# Edits to a helical minibinder against a hemerythrin-like protein

A tryptophan, with its broad aromatic ring, marked one end of a helical site on the target, a hemerythrin-like domain-containing protein from a mine drainage metagenome. A 65-residue minibinder was edited against this site. All structures and binding effects came from evaluating computer models, and none was measured.

Target sequence: MSEGLEVLRGEHRRILEVFDRFEQRCALPTEPPPEYVDDILEFIQIYIDANHHGKEERALFRATDAHPWLNGFALLLNEQHEEGRGLVRSIVCARDRGQSGITELRAYVEYLREHIARENEAVFVTMEQALDEDSSNDLATRFAEIEREVIGRWQIAEPDEEHRPIGDLRRWGSLLASS

Starting binder: MKTKVEKMEEKLEKIFEKLSNKVVEKYREKKRKGKIPNSFAALDEVIPLQKILLKLIEIVRKLAK

The predicted pose of the binder on its target:
Amino acid sequence: MSEGLEVLRGEHRRILEVFDRFEQRCALPTEPPPEYVDDILEFIQIYIDANHHGKEERALFRATDAHPWLNGFALLLNEQHEEGRGLVRSIVCARDRGQSGITELRAYVEYLREHIARENEAVFVTMEQALDEDSSNDLATRFAEIEREVIGRWQIAEPDEEHRPIGDLRRWGSLLASS
Amino acid sequence: MKTKVEKMEEKLEKIFEKLSNKVVEKYREKKRKGKIPNSFAALDEVIPLQKILLKLIEIVRKLAK
């Protein structure tokens, strides 16, 4: 029943860990190097947007089509995803101009924390109560399929880890290391 | 008897769907006019509606048992 939504909750924990480390780095007297901002931007574009929001948009929100009273959630969450994409474009634009992108990245982090909090605290709880067990199990399968598509499309896995979960790929190691 | 309970659930779902839709429509109008920057306040209005609906459905289903 909750296996699919637990995948999404686990991804939320990974995202928040990256955000926590970024904010801790920003509290130091020296500005983060631009390469660090670029690494986080890649994580946002692939792990958060293509993978996590892709799972929600392509599978979770479609699983709620049988419950029209949930349409408000799907519509408003999709709009939040699009607002987040606008904030990502601001980061990209800043970086393309040779600016740090830190102000824009902080705005995205603040926005997504608010989005995640509502999903964890209310939306996923409501959807879990509304979805039957078969629909919930189908979500986990569909999420695994989407995850494989994202890994292949963006070629983010080394050859010896192509079958690993997206969150376990070495590509994200610098964002989750104790450094 | 069984059909009466199912009809009540459907009525509750339609009422709350309509309430939720009005929140979304109001938000979209405000956003189009530039009066609200994002959807968080609207989502915060929809969340309690959905929680209430689920509690009411739970009560109705218990009466069917």

In the starting model, binder helix 2 lay across target W69, F73, L76 and R118, while helix 1 ran alongside, from P68 to E83. Each mutant was compared with the parent sequence, meaning the best design up to that point.

## L43A

L43A, in binder helix 2, was predicted to be deleterious. The leucine had rested against target F73, L76 and R118, whereas alanine only grazed them, probably leaving this largely hydrophobic patch underfilled.

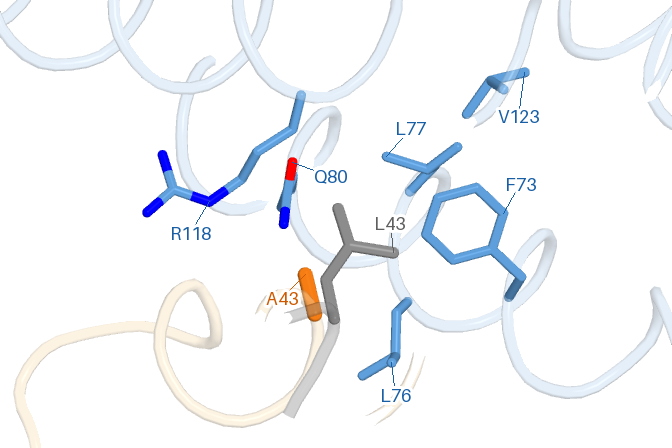
L43A near target F73, L76 and R118, with the old side chain gray, the new one orange and target residues blue. The close-ups each come from a single predicted structure, whose polar contacts are dashed; the text counts only contacts that most of the models share.

## Q50R

Predicted binding was much weaker with Q50R in helix 2. Glutamine had hydrogen-bonded to the backbone of target W69 and packed against W69 and F73. Arginine touched W69 and T126 instead, and binder L54 lost T126. The long, charged side chain probably fitted poorly beside the aromatic rings.

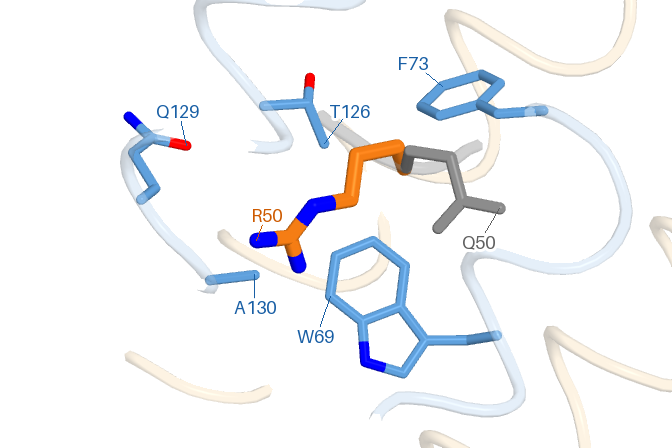
Q50R with target W69, F73 and T126.

## E17F

The modelled interaction weakened with E17F in helix 1. Phenylalanine contacted target P68 and W69 as glutamate had, but binder Y27 lost L76 and L54 lost Q129. An extra ring apparently offered no advantage at this edge.

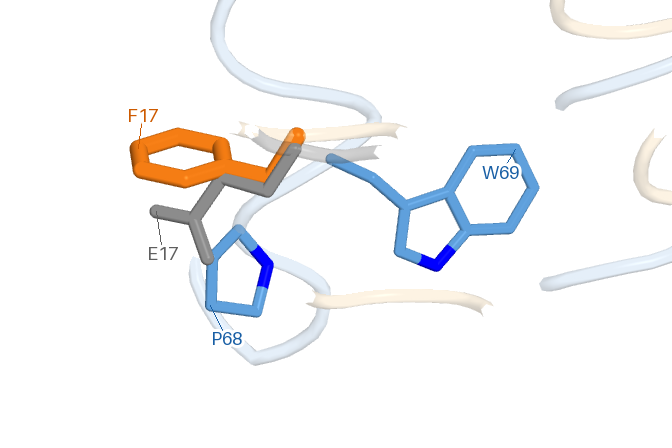
E17F with target P68 and W69.

## A42N

A42N, in helix 2, was computed to be unfavorable. Both residues packed against target L76, so the contacts gave no clear cause. A polar amide may suit a leucine neighbor less well than a methyl group does.

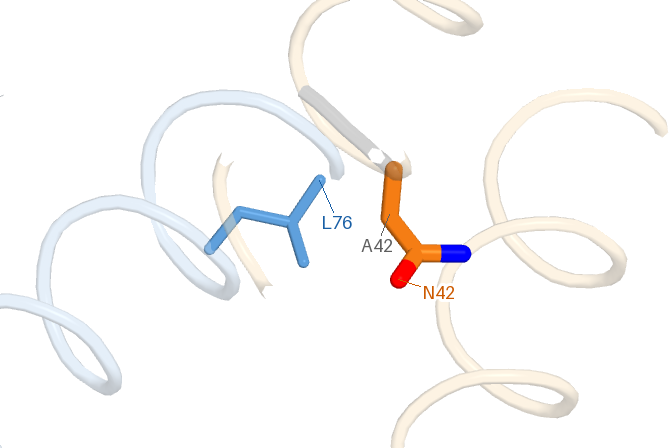
A42N with target L76.

## F40Y

F40Y was predicted to be neutral, and the parent sequence was retained. This helix 2 ring stayed against target Q80, Y111, E114, H115 and R118. Tyrosine added hydrogen bonds to the Y111 and H115 backbones, perhaps only repaying the cost of removing its hydroxyl from water.

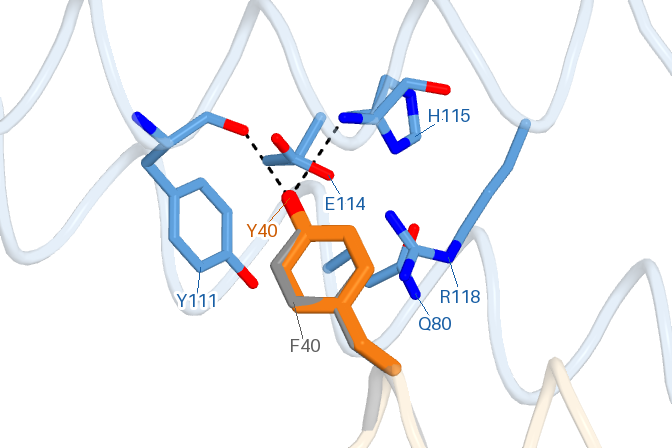
F40Y with target Q80, Y111, E114, H115 and R118.

## R28A

R28A, in helix 1, was predicted to be harmless but was not adopted. Arginine had only brushed target L75, and alanine made no lasting contact, consistent with a peripheral position.

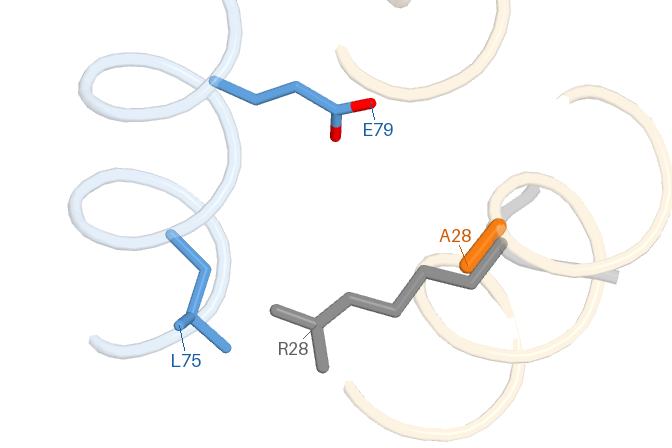
R28A with target L75 and E79.

## S20D

With S20D in helix 1, predicted binding was essentially unchanged, and serine was kept. Both small polar residues made only glancing contact with target W69, which probably left the added charge in solvent.

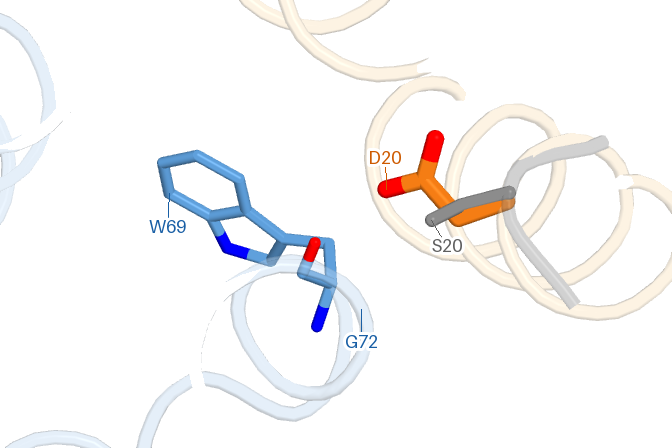
S20D with target W69 and G72.

## D44P

D44P was predicted to be strongly deleterious. Aspartate in helix 2 had formed a salt bridge with target R118, and the mutant could not be placed reliably on the target. Proline removes the charge and also disrupts helical hydrogen bonding, so the two effects could not be separated.

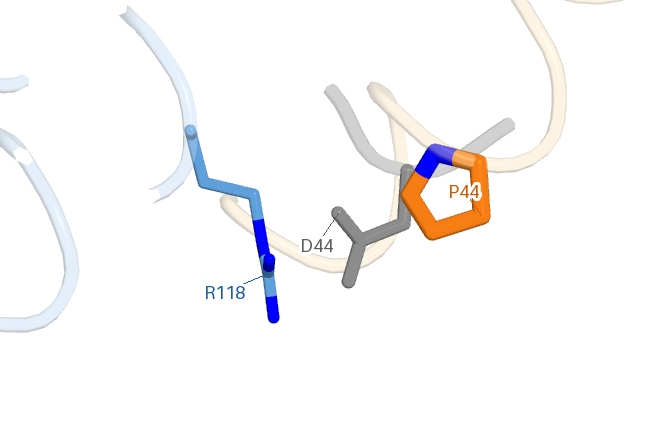
D44P with target R118.

## L43F

L43F weakened the modelled interaction. Phenylalanine retained leucine's contacts with target F73, L76 and R118 and also reached L77 and V123. Since alanine had also fared worse, the patch seemed to prefer leucine's intermediate size and shape.

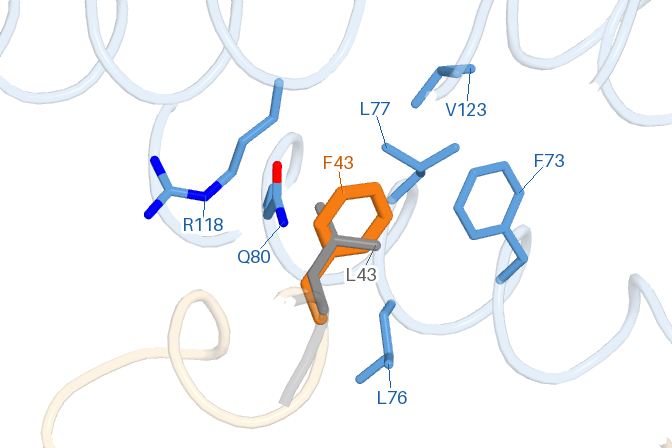
L43F with target F73, L76, L77, R118 and V123.

## E13N

E13N, in helix 1, was predicted to be harmful. Asparagine preserved the packing against target W69 and added a hydrogen bond to it, so the contacts did not account for the loss. Glutamate's charge or greater helix propensity may have mattered.

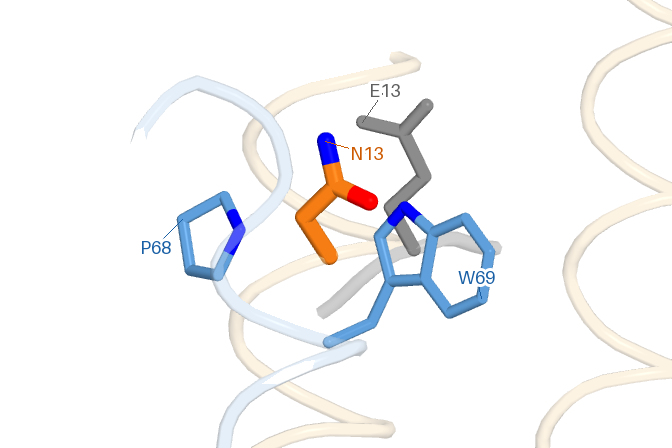
E13N with target P68 and W69.

## E17V

Predicted binding was weaker for E17V. Valine still met target P68 and W69, while binder Y27 lost L76, as it had with E17F. Both hydrophobic replacements thus fell short, suggesting that a flexible, charged residue better suited this edge.

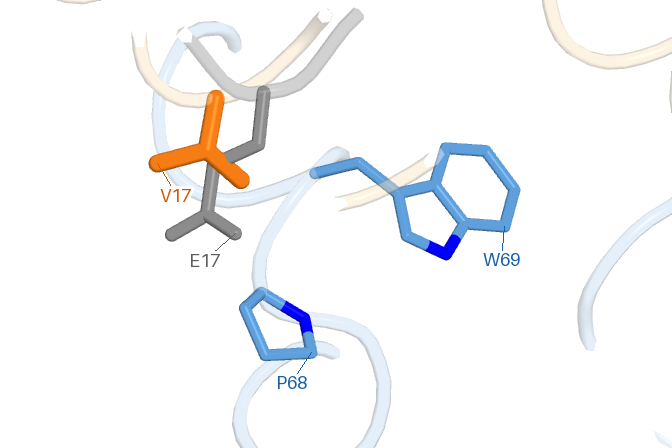
E17V with target P68 and W69.

## A42P

A42P was computed to be highly unfavorable. Proline still touched target L76, but farther along helix 2, binder I47 lost F73, Q50 lost its bond to the W69 backbone and L54 lost T126. Despite a new salt bridge from binder K51 to target E121, the pattern suggested a distorted or shifted helix.

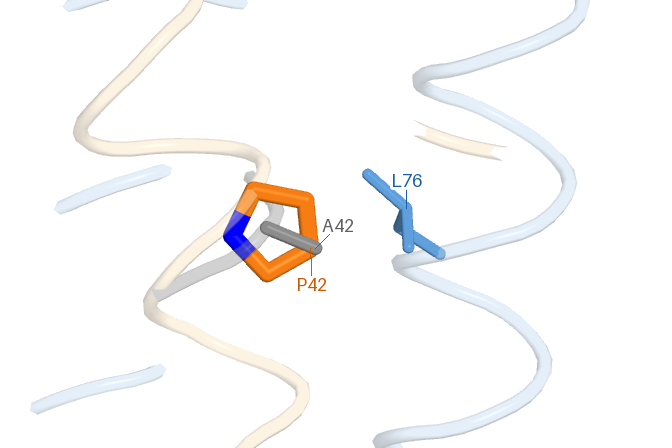
A42P with target L76.

## S20Y

The modelled interaction became weaker with S20Y. Unlike serine, tyrosine packed against target W69 and G72 and hydrogen-bonded to the G72 and F73 backbones. However, binder V24 lost L76, I47 lost F73 and Q50 lost its backbone bond to W69. The bulky ring may have displaced its neighbors.

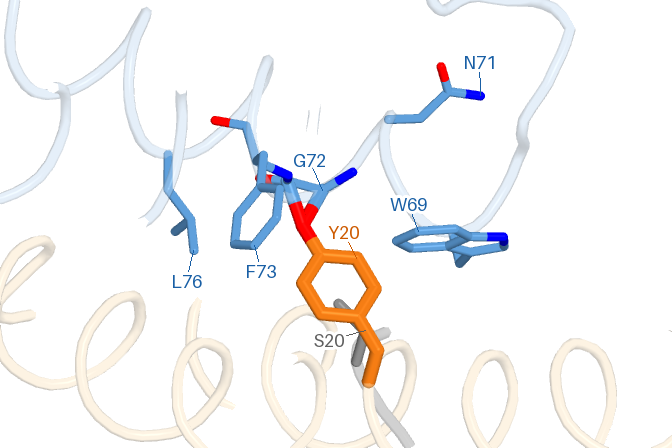
S20Y with target W69, G72, F73 and L76.

## R28E

R28E was predicted to be beneficial and entered the parent sequence. Glutamate made no lasting target contact where arginine had brushed L75, and binder S39 switched its hydrogen bond from target Q80 to E83. A bond to E83 had also appeared in poorer mutants, so the contacts left the gain unexplained. Because alanine had been neutral, the negative charge may have helped, possibly by stabilizing helix 1 near its own K31 and R32.

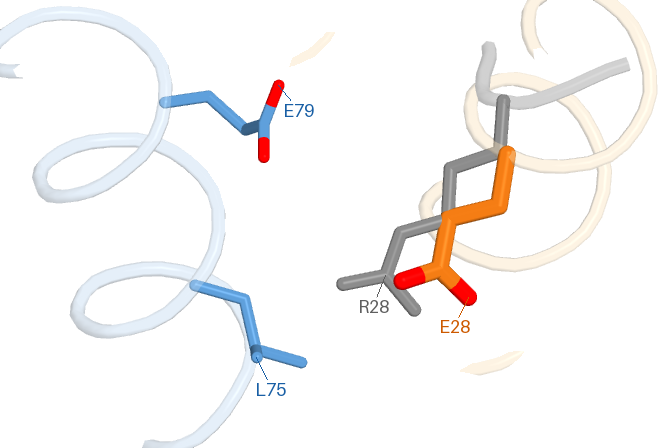
R28E with target L75 and E79.

## Q50N

Q50N, made on the R28E background, strengthened predicted binding and was also carried forward. Asparagine kept the packing against target W69 and F73 without glutamine's hydrogen bond to the W69 backbone. That bond was evidently dispensable. Taken with Q50R, the result suggested that a short side chain fitted best beside these rings.

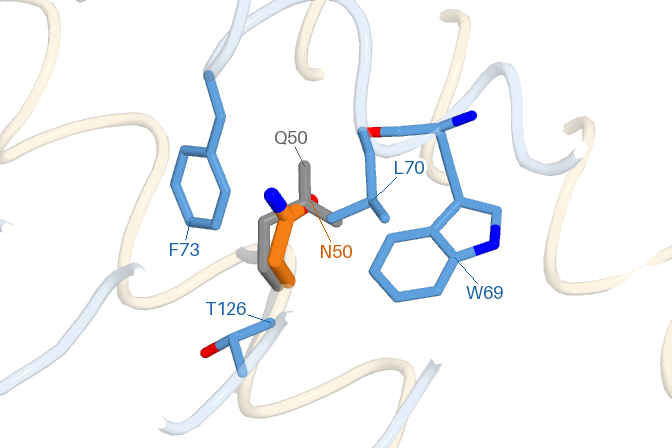
Q50N with target W69, L70, F73 and T126.

## L43F with R28E and Q50N

On the updated parent sequence, L43F was again predicted to be deleterious. The ring once more added target L77 and V123 to leucine's contacts, but binder N50 lost F73 and K51 lost A122. The extra bulk may have loosened the rest of helix 2.

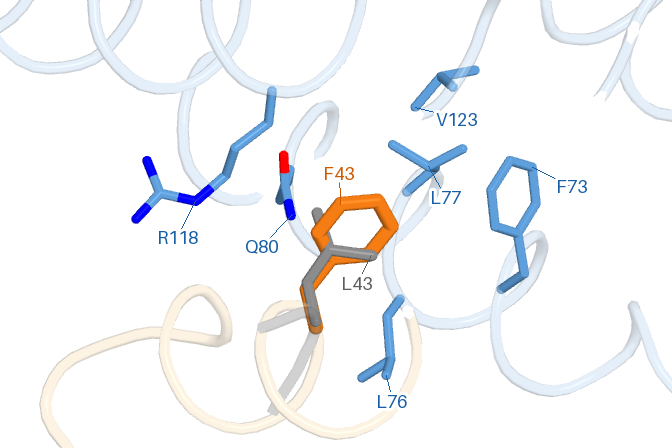
L43F with target F73, L76, L77, R118 and V123.

## L43P

Predicted binding was far weaker with L43P on the same parent sequence. Leucine had spanned target F73, L76 and R118, whereas the mutant yielded no dependable binding arrangement. Proline probably both emptied this patch and disturbed helix 2.

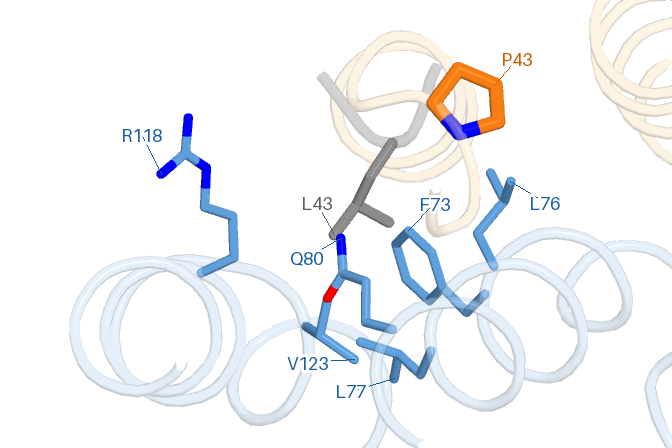
L43P overlaid on the earlier design's pose, with target F73, L76 and R118.

## Final design

The best design combined R28E and Q50N. Its interface was modelled with confidence, and its predicted binding was much stronger than that of the starting binder.

Final binder: MKTKVEKMEEKLEKIFEKLSNKVVEKYEEKKRKGKIPNSFAALDEVIPLNKILLKLIEIVRKLAK

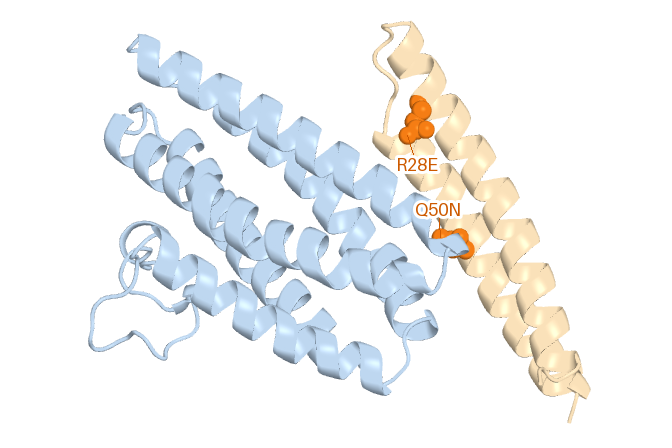
The final complex, with the target pale blue, the binder pale orange and side chains that differ from the start as orange spheres.

## What the target wants from a binder

The predictions favored an intact helix 2 with closely fitted side chains. Binder position 40 accepted phenylalanine or tyrosine against target Y111 and H115. Position 42 preferred alanine beside L76, position 43 leucine over F73 and L76, and position 50 a short asparagine against W69 and F73. Binder D44 paired with target R118, although only proline was tested in its place. The hydrophobic V46, I47, L53 and L54 covered target F73, A122, W69 and T126, while Y27 and K31 engaged E79, but none of these was varied.

On helix 1, the predictions favored glutamates at 13 and 17 near target W69, a small polar residue at 20 and glutamate at the peripheral position 28. They disfavored proline at 42, 43 and 44, arginine at 50, asparagine at 13 or 42, hydrophobic residues at 17, alanine at 43 and large rings at 20 or 43. Added contacts and hydrogen bonds did not by themselves strengthen predicted binding, especially when they displaced existing packing.